Student: The target is the conjugal transfer nickase/helicase domain-containing protein from Yersinia alsatica: MKRDRHYQQDNGNRKIYVSAEKSRTPITDGIGEHFWQWLLDGCHSGSLAMNTPESRIHFIAGFIFLHSPGIFYQYKSENPSKTIEKPILQKAFERLGRHRRDKGTLYCCYLYKEKAGEGQFKKMSGYLIVTTKLFNHGAIPQDNPLLVIKPNTMI

The starting nanobody, numbered sequentially along its chain, is: QVQLVESGGGLVQAGGSLRLSCTASGRTLSNYPMAWFRQAPGKEREFLATVWWATGYTYYMDSVKGRFTISRDKGKNTVYLQMDSLKPEDTAVYYCTAPAVDNYNKKYWGQGTQVTVSS

The two are predicted to dock like this:
């Protein structure tokens, strides 16, 4: 229950945040958790497309690949009442610390048109999340057979 | 191809219970998410709950958690929605869904079953 004024708002009893000018920006720990819950709900409802060329979510080798920036723009499109800029949303997601962070950079995947490793492909950057963070071990969708994780940017 | 037939709807008094059934035919279901949705008059379809067929793993929206229970019986190719503590706000057409085998984004829908909760 948020007030529409600049002033004090109780966000978990954080009184050191005077809600005036500082808290009227949309970036909070709350928006990151809302994005995460949106992923959970969408994956289980089927409202978030998976494993197609248009999808922002793909499954491979025990991971979920989230296409960046596409997944964040999809969130904004589906949650227009959250007046948040993409960079702020993306940073709020990263602050959750639920994605794989081995190199501190986005992972690269190739999505092939017809057969993995051959012919036309689309290069995508994004996040890897261990699948069990969004799905129970027994609830994991099948892998996208056309997706290949690249360890580096390669030609 | 899968065909889905919902049943078990009807008129019930507030505070009452109903159990909906959704029988699948046409193919063997693997570990795919089967789900219930509802649509009240003049509103958009609302996702309620999912059960993963092979494992029985369940996921619920907060609006129904604790009151509704989704389950399945693999021997009868049937998914259930047990609805307890029903409220007039639960009045809707309830739909069962299953994803297409070759495209998780395509869903098959049953024809729906009406649930009406009187005050």
């Amino acid at each position: 229950m948020k007030r529409d004024r600049h002033y004090q708002q109780d966000n978990g009893n954080r009184k050191i945040y005077v809600s005036a000018e500082k808290s009227r920006t949309p970036i909070t720990d709350g928006i990151g958790e809302h994005f995460w819950q949106w992923l959970l709900d969408g994956c289980h409802s089927g409202s978030l497309a998976m494993n197609t060329p248009e999808s922002r979510i793909h499954f491979i080798a025990g991971f979920i690949f989230l296409h960046s920036p596409g997944i964040f723009y999809q969130y904004k499109s589906e949650n227009p009442s959250k007046t948040i800029e993409k960079p702020i949303l993306q940073k709020a997601f990263e602050r959750l610390g639920r994605h794989r962070r081995d190199k501190g950079t986005l992972y690269c995947c190739y999505l092939y048109k017809e057969k993995a490793g051959e012919g036309q492909f689309k290069k995508m950057s994004g996040y890897l999340i261990v699948t069990t963070k969004l799905f129970n071990h027994g609830a994991i969708p099948q892998d996208n057979p056309l997706l290949v994780i690249k360890p580096n940017t390669m030609i | 191809q899968v065909q889905l037939v919902e049943s078990g709807g009807g008129l019930v008094q507030a505070g009452g219970s109903l159990r909906l059934s959704c029988t699948a035919s046409g193919r063997t279901l693997s570990n795919y998410p089967m789900a219930w949705f509802r649509q009240a008059p003049g509103k958009e379809r609302e996702f309620l709950a999912t059960v993963w067929w092979a494992t029985g793993y369940t996921y619920y929206m907060d609006s129904v958690k604790g009151r509704f229970t989704i389950s399945r019986d693999k021997g009868k190719n049937t998914v259930y929605l047990q609805m307890d503590s029903l409220k007039p706000e639960d009045t809707a057409v309830y739909y069962c869904t299953a994803p297409a085998v070759d495209n998780y984004n395509k869903k098959y829908w049953g024809q729906g079953t009406q649930v009406t909760v009187s005050s």

All structures and binding outcomes here are computed predictions, not measurements.

The first step puts serine in place of the binder's Tyr57 and proline in place of Tyr104. Keep or toss?

Tutor: Toss; predicted binding worsens sharply. Tyr57 in CDR2 rests against the target's His44 and Asn136, and Tyr104 in CDR3 against its Pro141. Without both rings no reliable pose emerges, though neither change can be blamed individually.

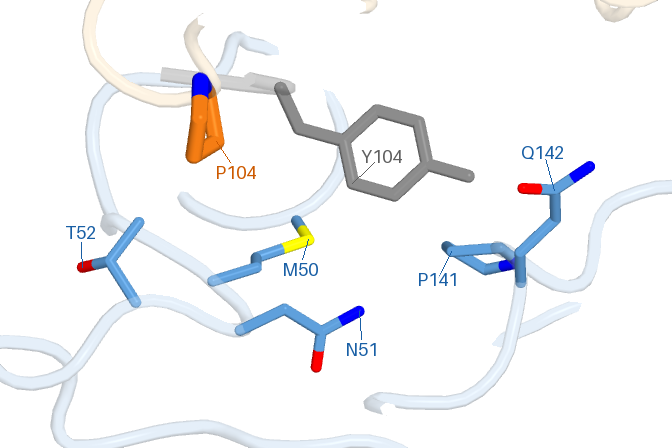
Proline in place of Tyr104, overlaid on the earlier pose near the target's Met50 and Pro141, with the old side chain gray, the new orange and target residues blue. In every panel, a dashed line is a polar contact in that particular model; the discussion ignores those that don't recur across predictions.

Student: Does tyrosine in place of Trp52 make the binder bind better?

Tutor: Yes, predicted binding rises greatly. In CDR2, tryptophan touches the target's Phe135, Ala139 and Pro141. Tyrosine retains Ala139 and both packs against and hydrogen-bonds to the target's His44. That polar link plausibly outweighs the lost packing, including the binder's Tyr104 leaving Pro141. This becomes the template, the design that further changes build on.

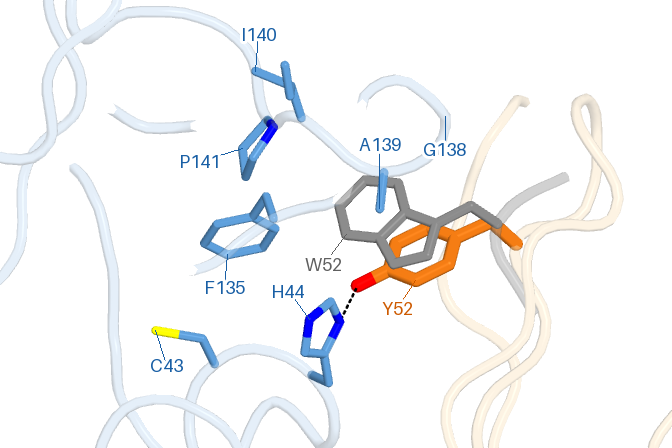
Tyrosine in place of Trp52, beside the target's His44, Phe135, Ala139 and Pro141.

Student: Does asparagine in place of Asp102 disrupt association?

Tutor: No, predicted association is essentially unaffected. Neither residue holds a steady target contact from this CDR3 position, so the charge seems unimportant. The template stays.

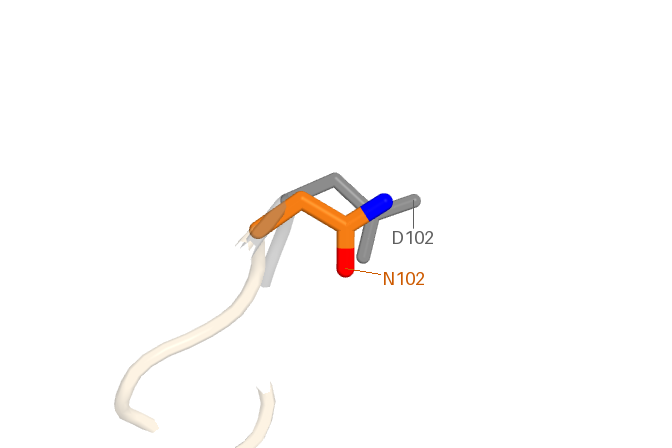
Asparagine in place of Asp102, with no target residue close enough to draw.

Student: Asparagine in place of Tyr57, leucine in place of Tyr59 and methionine in place of Asn105: keep or toss?

Tutor: Toss; modelled binding is far worse, with no dependable pose. Tyr57 lies against the target's Asn136 and Ala139. Tyr59, also in CDR2, hydrogen-bonds to the target's Gln37 and Asp41 and packs against Leu40, Asp41 and His44. Asn105 in CDR3 touches the target's Ala49 and bonds to its Met50 backbone. Leucine and methionine side chains cannot replace such bonds, but the effects are entangled.

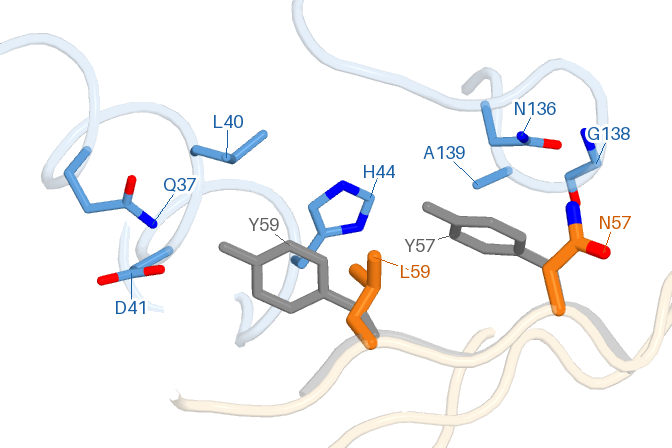
Leucine in place of Tyr59 and asparagine in place of Tyr57, overlaid on the earlier pose by the target's Asp41, His44 and Asn136.

Student: Do lysine in place of Pro33, serine in place of Thr55 and serine in place of Tyr57 help?

Tutor: Yes, predicted binding goes up. In CDR1, Pro33 only grazes the target's His44, whereas lysine hydrogen-bonds to the backbone of its Cys43 and His44. Ser55 preserves threonine's packing and backbone bond at the target's Gly138, while Ser57 merely brushes the target's Asn136 and Ala139. Lysine's amine suits backbone carbonyls and may explain the gain, but it is not isolated. All three enter the template.

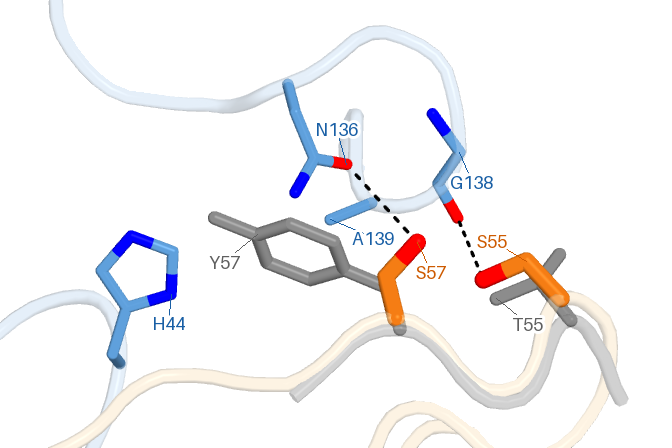
Serines in place of Tyr57 and Thr55, near the target's Asn136, Gly138 and Ala139.

Student: Does lysine in place of Tyr59 disrupt association?

Tutor: Yes, severely, in the prediction, and no credible pose remains. Lysine might seem a match for the target's Asp41, but a flexible charged chain apparently cannot replace a ring that covers its Leu40 and His44 while bonding to Gln37 and Asp41.

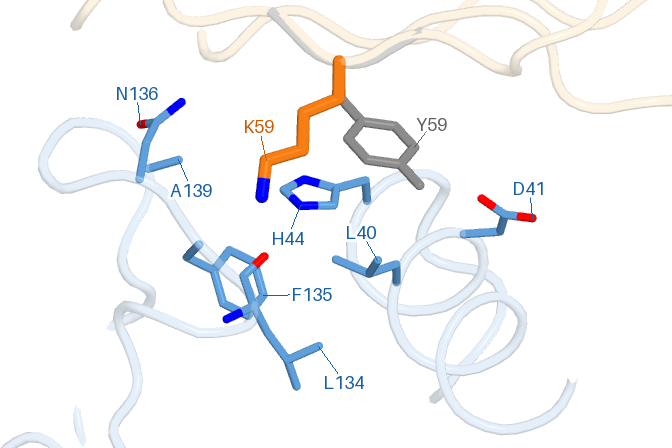
Lysine in place of Tyr59, overlaid on the earlier pose by the target's Leu40, Asp41 and His44.

Student: Valine in place of Tyr59: keep or toss?

Tutor: Toss; computed binding worsens greatly, again without a trustworthy pose. Valine is hydrophobic but short, with no hydroxyl for the target's Gln37 and Asp41.

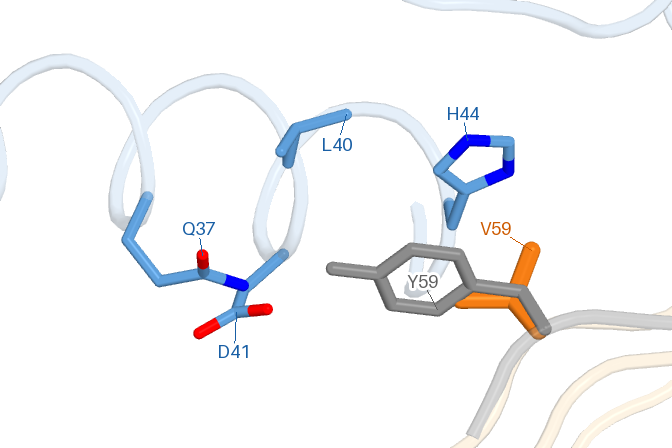
Valine in place of Tyr59, overlaid on the earlier pose by the target's Gln37, Leu40, Asp41 and His44.

Student: Do leucine in place of Thr50 and threonine in place of Asn105 improve binding?

Tutor: No, it is predicted to be much worse, and the pose is unresolved. Thr50 in CDR2 bonds to the target's His44 backbone, and Asn105 to its Met50 backbone. Leucine lacks a hydroxyl and threonine has less reach than asparagine, so either could be responsible.

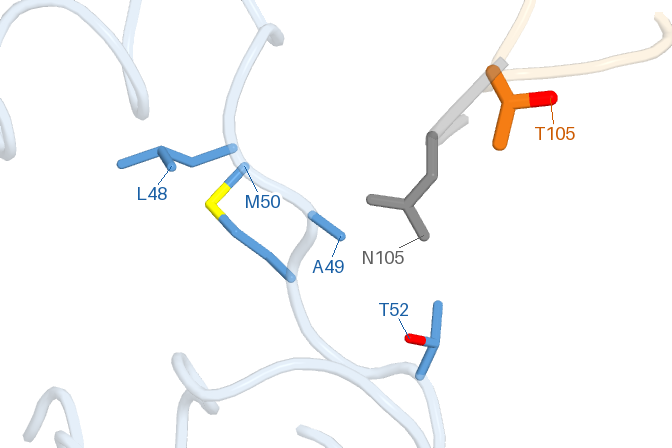
Threonine in place of Asn105, near the target's Ala49, Met50 and Thr52.

Student: Do isoleucine in place of Lys33 and histidine in place of Lys107 disrupt association?

Tutor: Yes, modelled association suffers badly, and the pose shifts. Lys33 bonds to the target's backbone at Cys43 and His44, and Lys107 in CDR3 at Gly46. Their replacements only lean on the target's His44 and Gly46, respectively. Together, this suggests that these sites favor long hydrogen-bond donors.

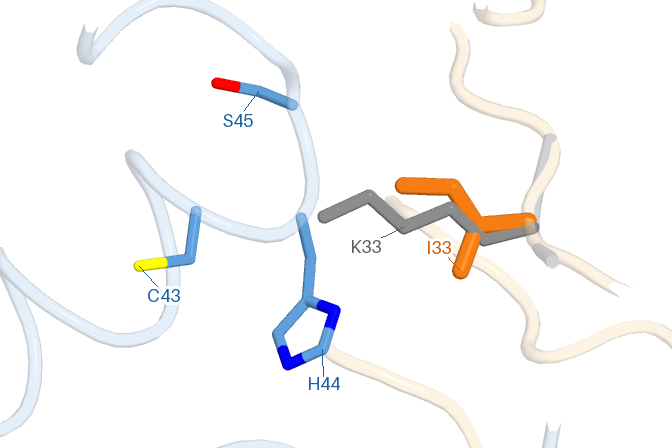
Isoleucine in place of Lys33, with the old binder overlaid on the new pose by the target's Cys43, His44 and Ser45.

Student: Phenylalanine in place of Tyr32 and tyrosine in place of Ser55: keep or toss?

Tutor: Either; predicted binding is about level, so the template stands. In CDR1, Phe32 retains packing on the target's Pro141 but loses tyrosine's bond to its Ala139 backbone. Tyr55 trades a backbone bond at the target's Gly138 for packing against its His137 and Gly138.

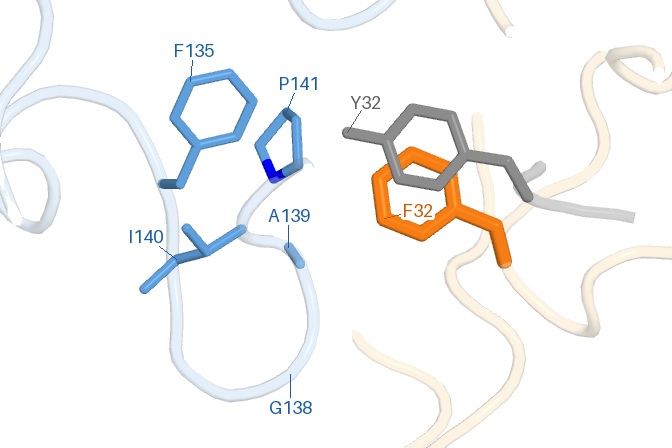
Phenylalanine in place of Tyr32, beside the target's Ala139 and Pro141.

Student: Do lysine in place of Val101 and proline in place of Tyr104 make it bind better?

Tutor: Yes, predicted binding improves, and both join the template. Neither CDR3 position steadily touches the target before or after, so contacts do not explain it. Proline at 104 and serine at 57, unfavorable together in the first step, now coexist, which suggests that context matters.

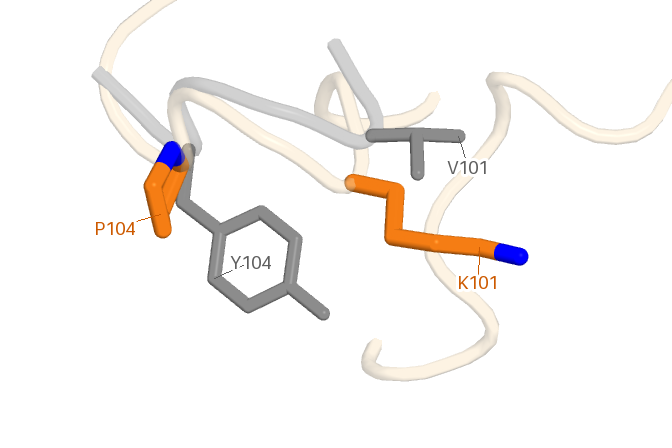
Proline in place of Tyr104 and lysine in place of Val101, with no target residue close enough to draw.

Student: Does phenylalanine in place of Tyr32, alone, disrupt association?

Tutor: No, computed association holds about steady. The bond to the target's Ala139 backbone disappears while the ring stays on its Pro141, so the hydroxyl appears dispensable. The template retains tyrosine.

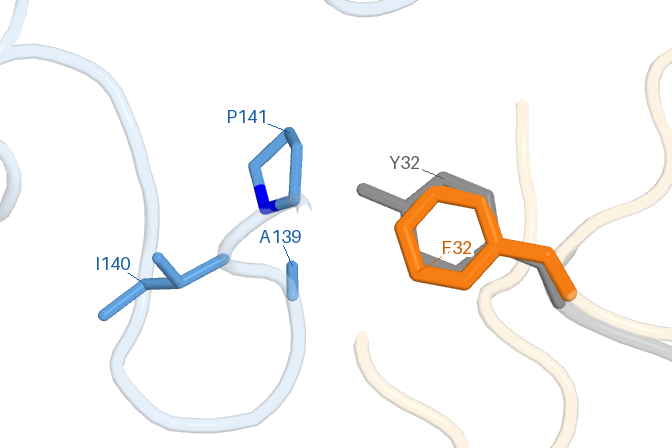
Phenylalanine in place of Tyr32, near the target's Ala139, Ile140 and Pro141.

Student: Alanine in place of Ser55 and phenylalanine in place of Asn105: keep or toss?

Tutor: Toss; predicted binding falls steeply and the pose moves. Alanine scarcely reaches the target's Gly138, where serine packs. Phe105 touches the target's Ala49 and Thr52 but loses the Met50 backbone bond, and the binder's Lys107 releases the target's Gly46. The bulky ring may be responsible, though alanine could contribute.

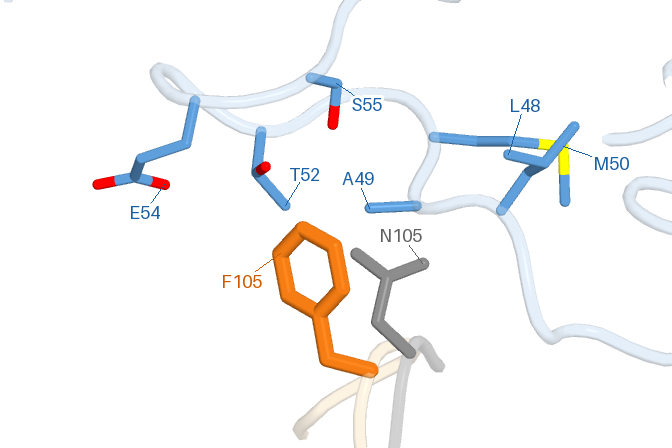
Phenylalanine in place of Asn105, near the target's Ala49, Met50 and Thr52.

Student: Do isoleucine in place of Pro99, asparagine in place of Asp102 and arginine in place of Lys107 help?

Tutor: No, modelled binding stays about the same, as does the template. In a shifted pose, two previously uninvolved CDR3 positions reach the target: Ile99 grazes its Ser45, and Asn102 hydrogen-bonds to its Gln142. Arginine preserves the bond to the target's Gly46. However, the binder's Asn105 loses its contacts and Tyr32 its hydrogen bond, perhaps cancelling the gains.

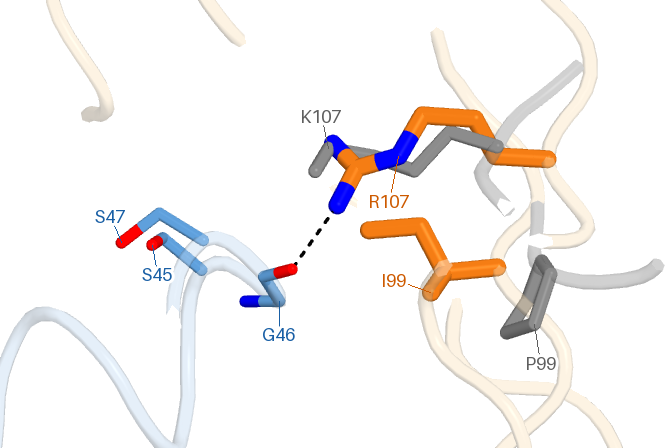
Arginine in place of Lys107 and isoleucine in place of Pro99, near the target's Ser45, Gly46 and Ser47.

Student: Does serine in place of Tyr59 disrupt association?

Tutor: Yes, predicted association drops heavily, leaving no convincing pose. Serine has a hydroxyl, but presumably lacks the reach to bond with the target's Gln37 and Asp41 and the surface to cover its Leu40 and His44.

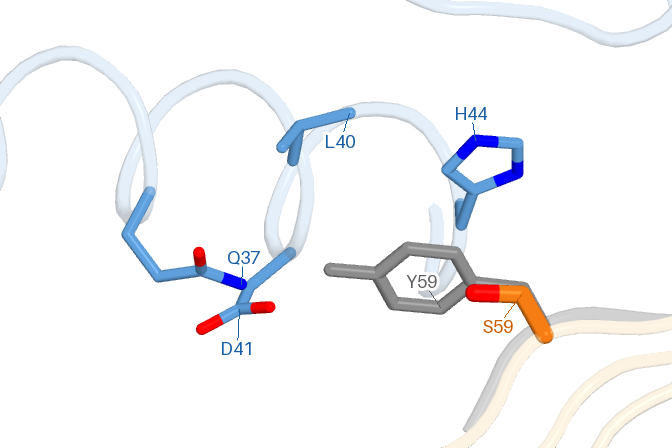
Serine in place of Tyr59, overlaid on the earlier pose by the target's Gln37, Leu40, Asp41 and His44.

Student: Glutamine in place of Asn105: keep or toss?

Tutor: Toss; predicted binding worsens. Glutamine preserves the contacts with the target's Ala49 and Met50 and adds its Thr52, but the binder's Lys107 loses its bond to the target's Gly46. The extra length may displace CDR3.

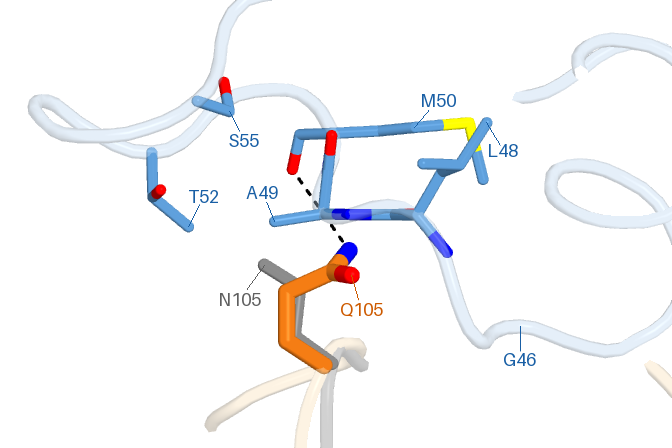
Glutamine in place of Asn105, near the target's Gly46, Ala49, Met50 and Thr52.

Student: Do arginine in place of Tyr52 and phenylalanine in place of Tyr59 improve binding?

Tutor: No, computed binding is far worse, with no settled pose. Arginine replaces the ring that engages the target's His44 and Ala139, while phenylalanine lacks the hydroxyl for its Gln37 and Asp41. The pairing leaves open whether phenylalanine alone is tolerated.

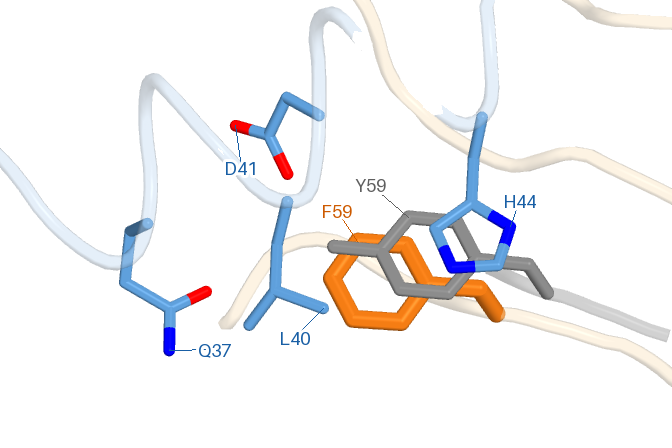
Phenylalanine in place of Tyr59, beside the target's Gln37, Leu40, Asp41 and His44.

Student: Which design comes out best?

Tutor: The template carrying Lys33, Tyr52, Ser55, Ser57, Lys101 and Pro104. It has a confidently modelled interface and is predicted to bind far better than the start: QVQLVESGGGLVQAGGSLRLSCTASGRTLSNYKMAWFRQAPGKEREFLATVYWASGSTYYMDSVKGRFTISRDKGKNTVYLQMDSLKPEDTAVYYCTAPAKDNPNKKYWGQGTQVTVSS

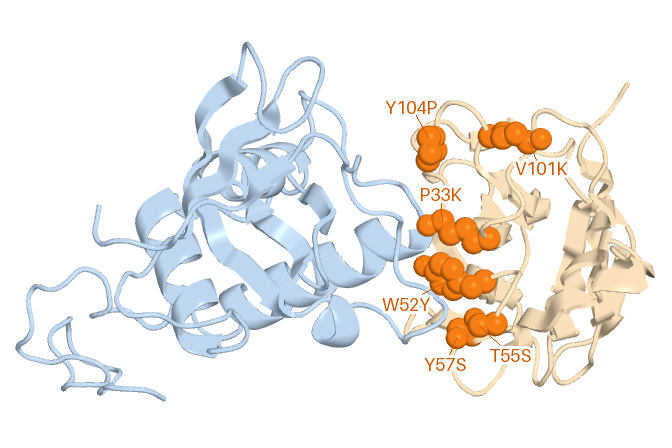
The final complex, with the target pale blue, the binder pale orange and side chains that differ from the start as orange spheres.

Student: What does this target want from a binder?

Tutor: The predictions favor two tyrosines against the target's helix around His44. Tyr59 combines ring packing with bonds to the target's Gln37 and Asp41, and Tyr52 outperforms tryptophan while bonding to its His44. The framework's Phe47 and Met61 also pack on this helix, though they are untested.

Around these, the predictions favor hydrogen bonds to the target's backbone from the binder's Lys33, Thr50, Asn105 and a long basic residue at 107. Of these positions, only 105 is changed alone, and even glutamine is too different. A ring at 32 covers the target's Pro141 without needing a hydroxyl, while 55 and 102 look more permissive.

For predicted binding, avoid short or flexible substitutes for Tyr59 and longer side chains at 105, and be wary of trading backbone hydrogen bonds for hydrophobic packing.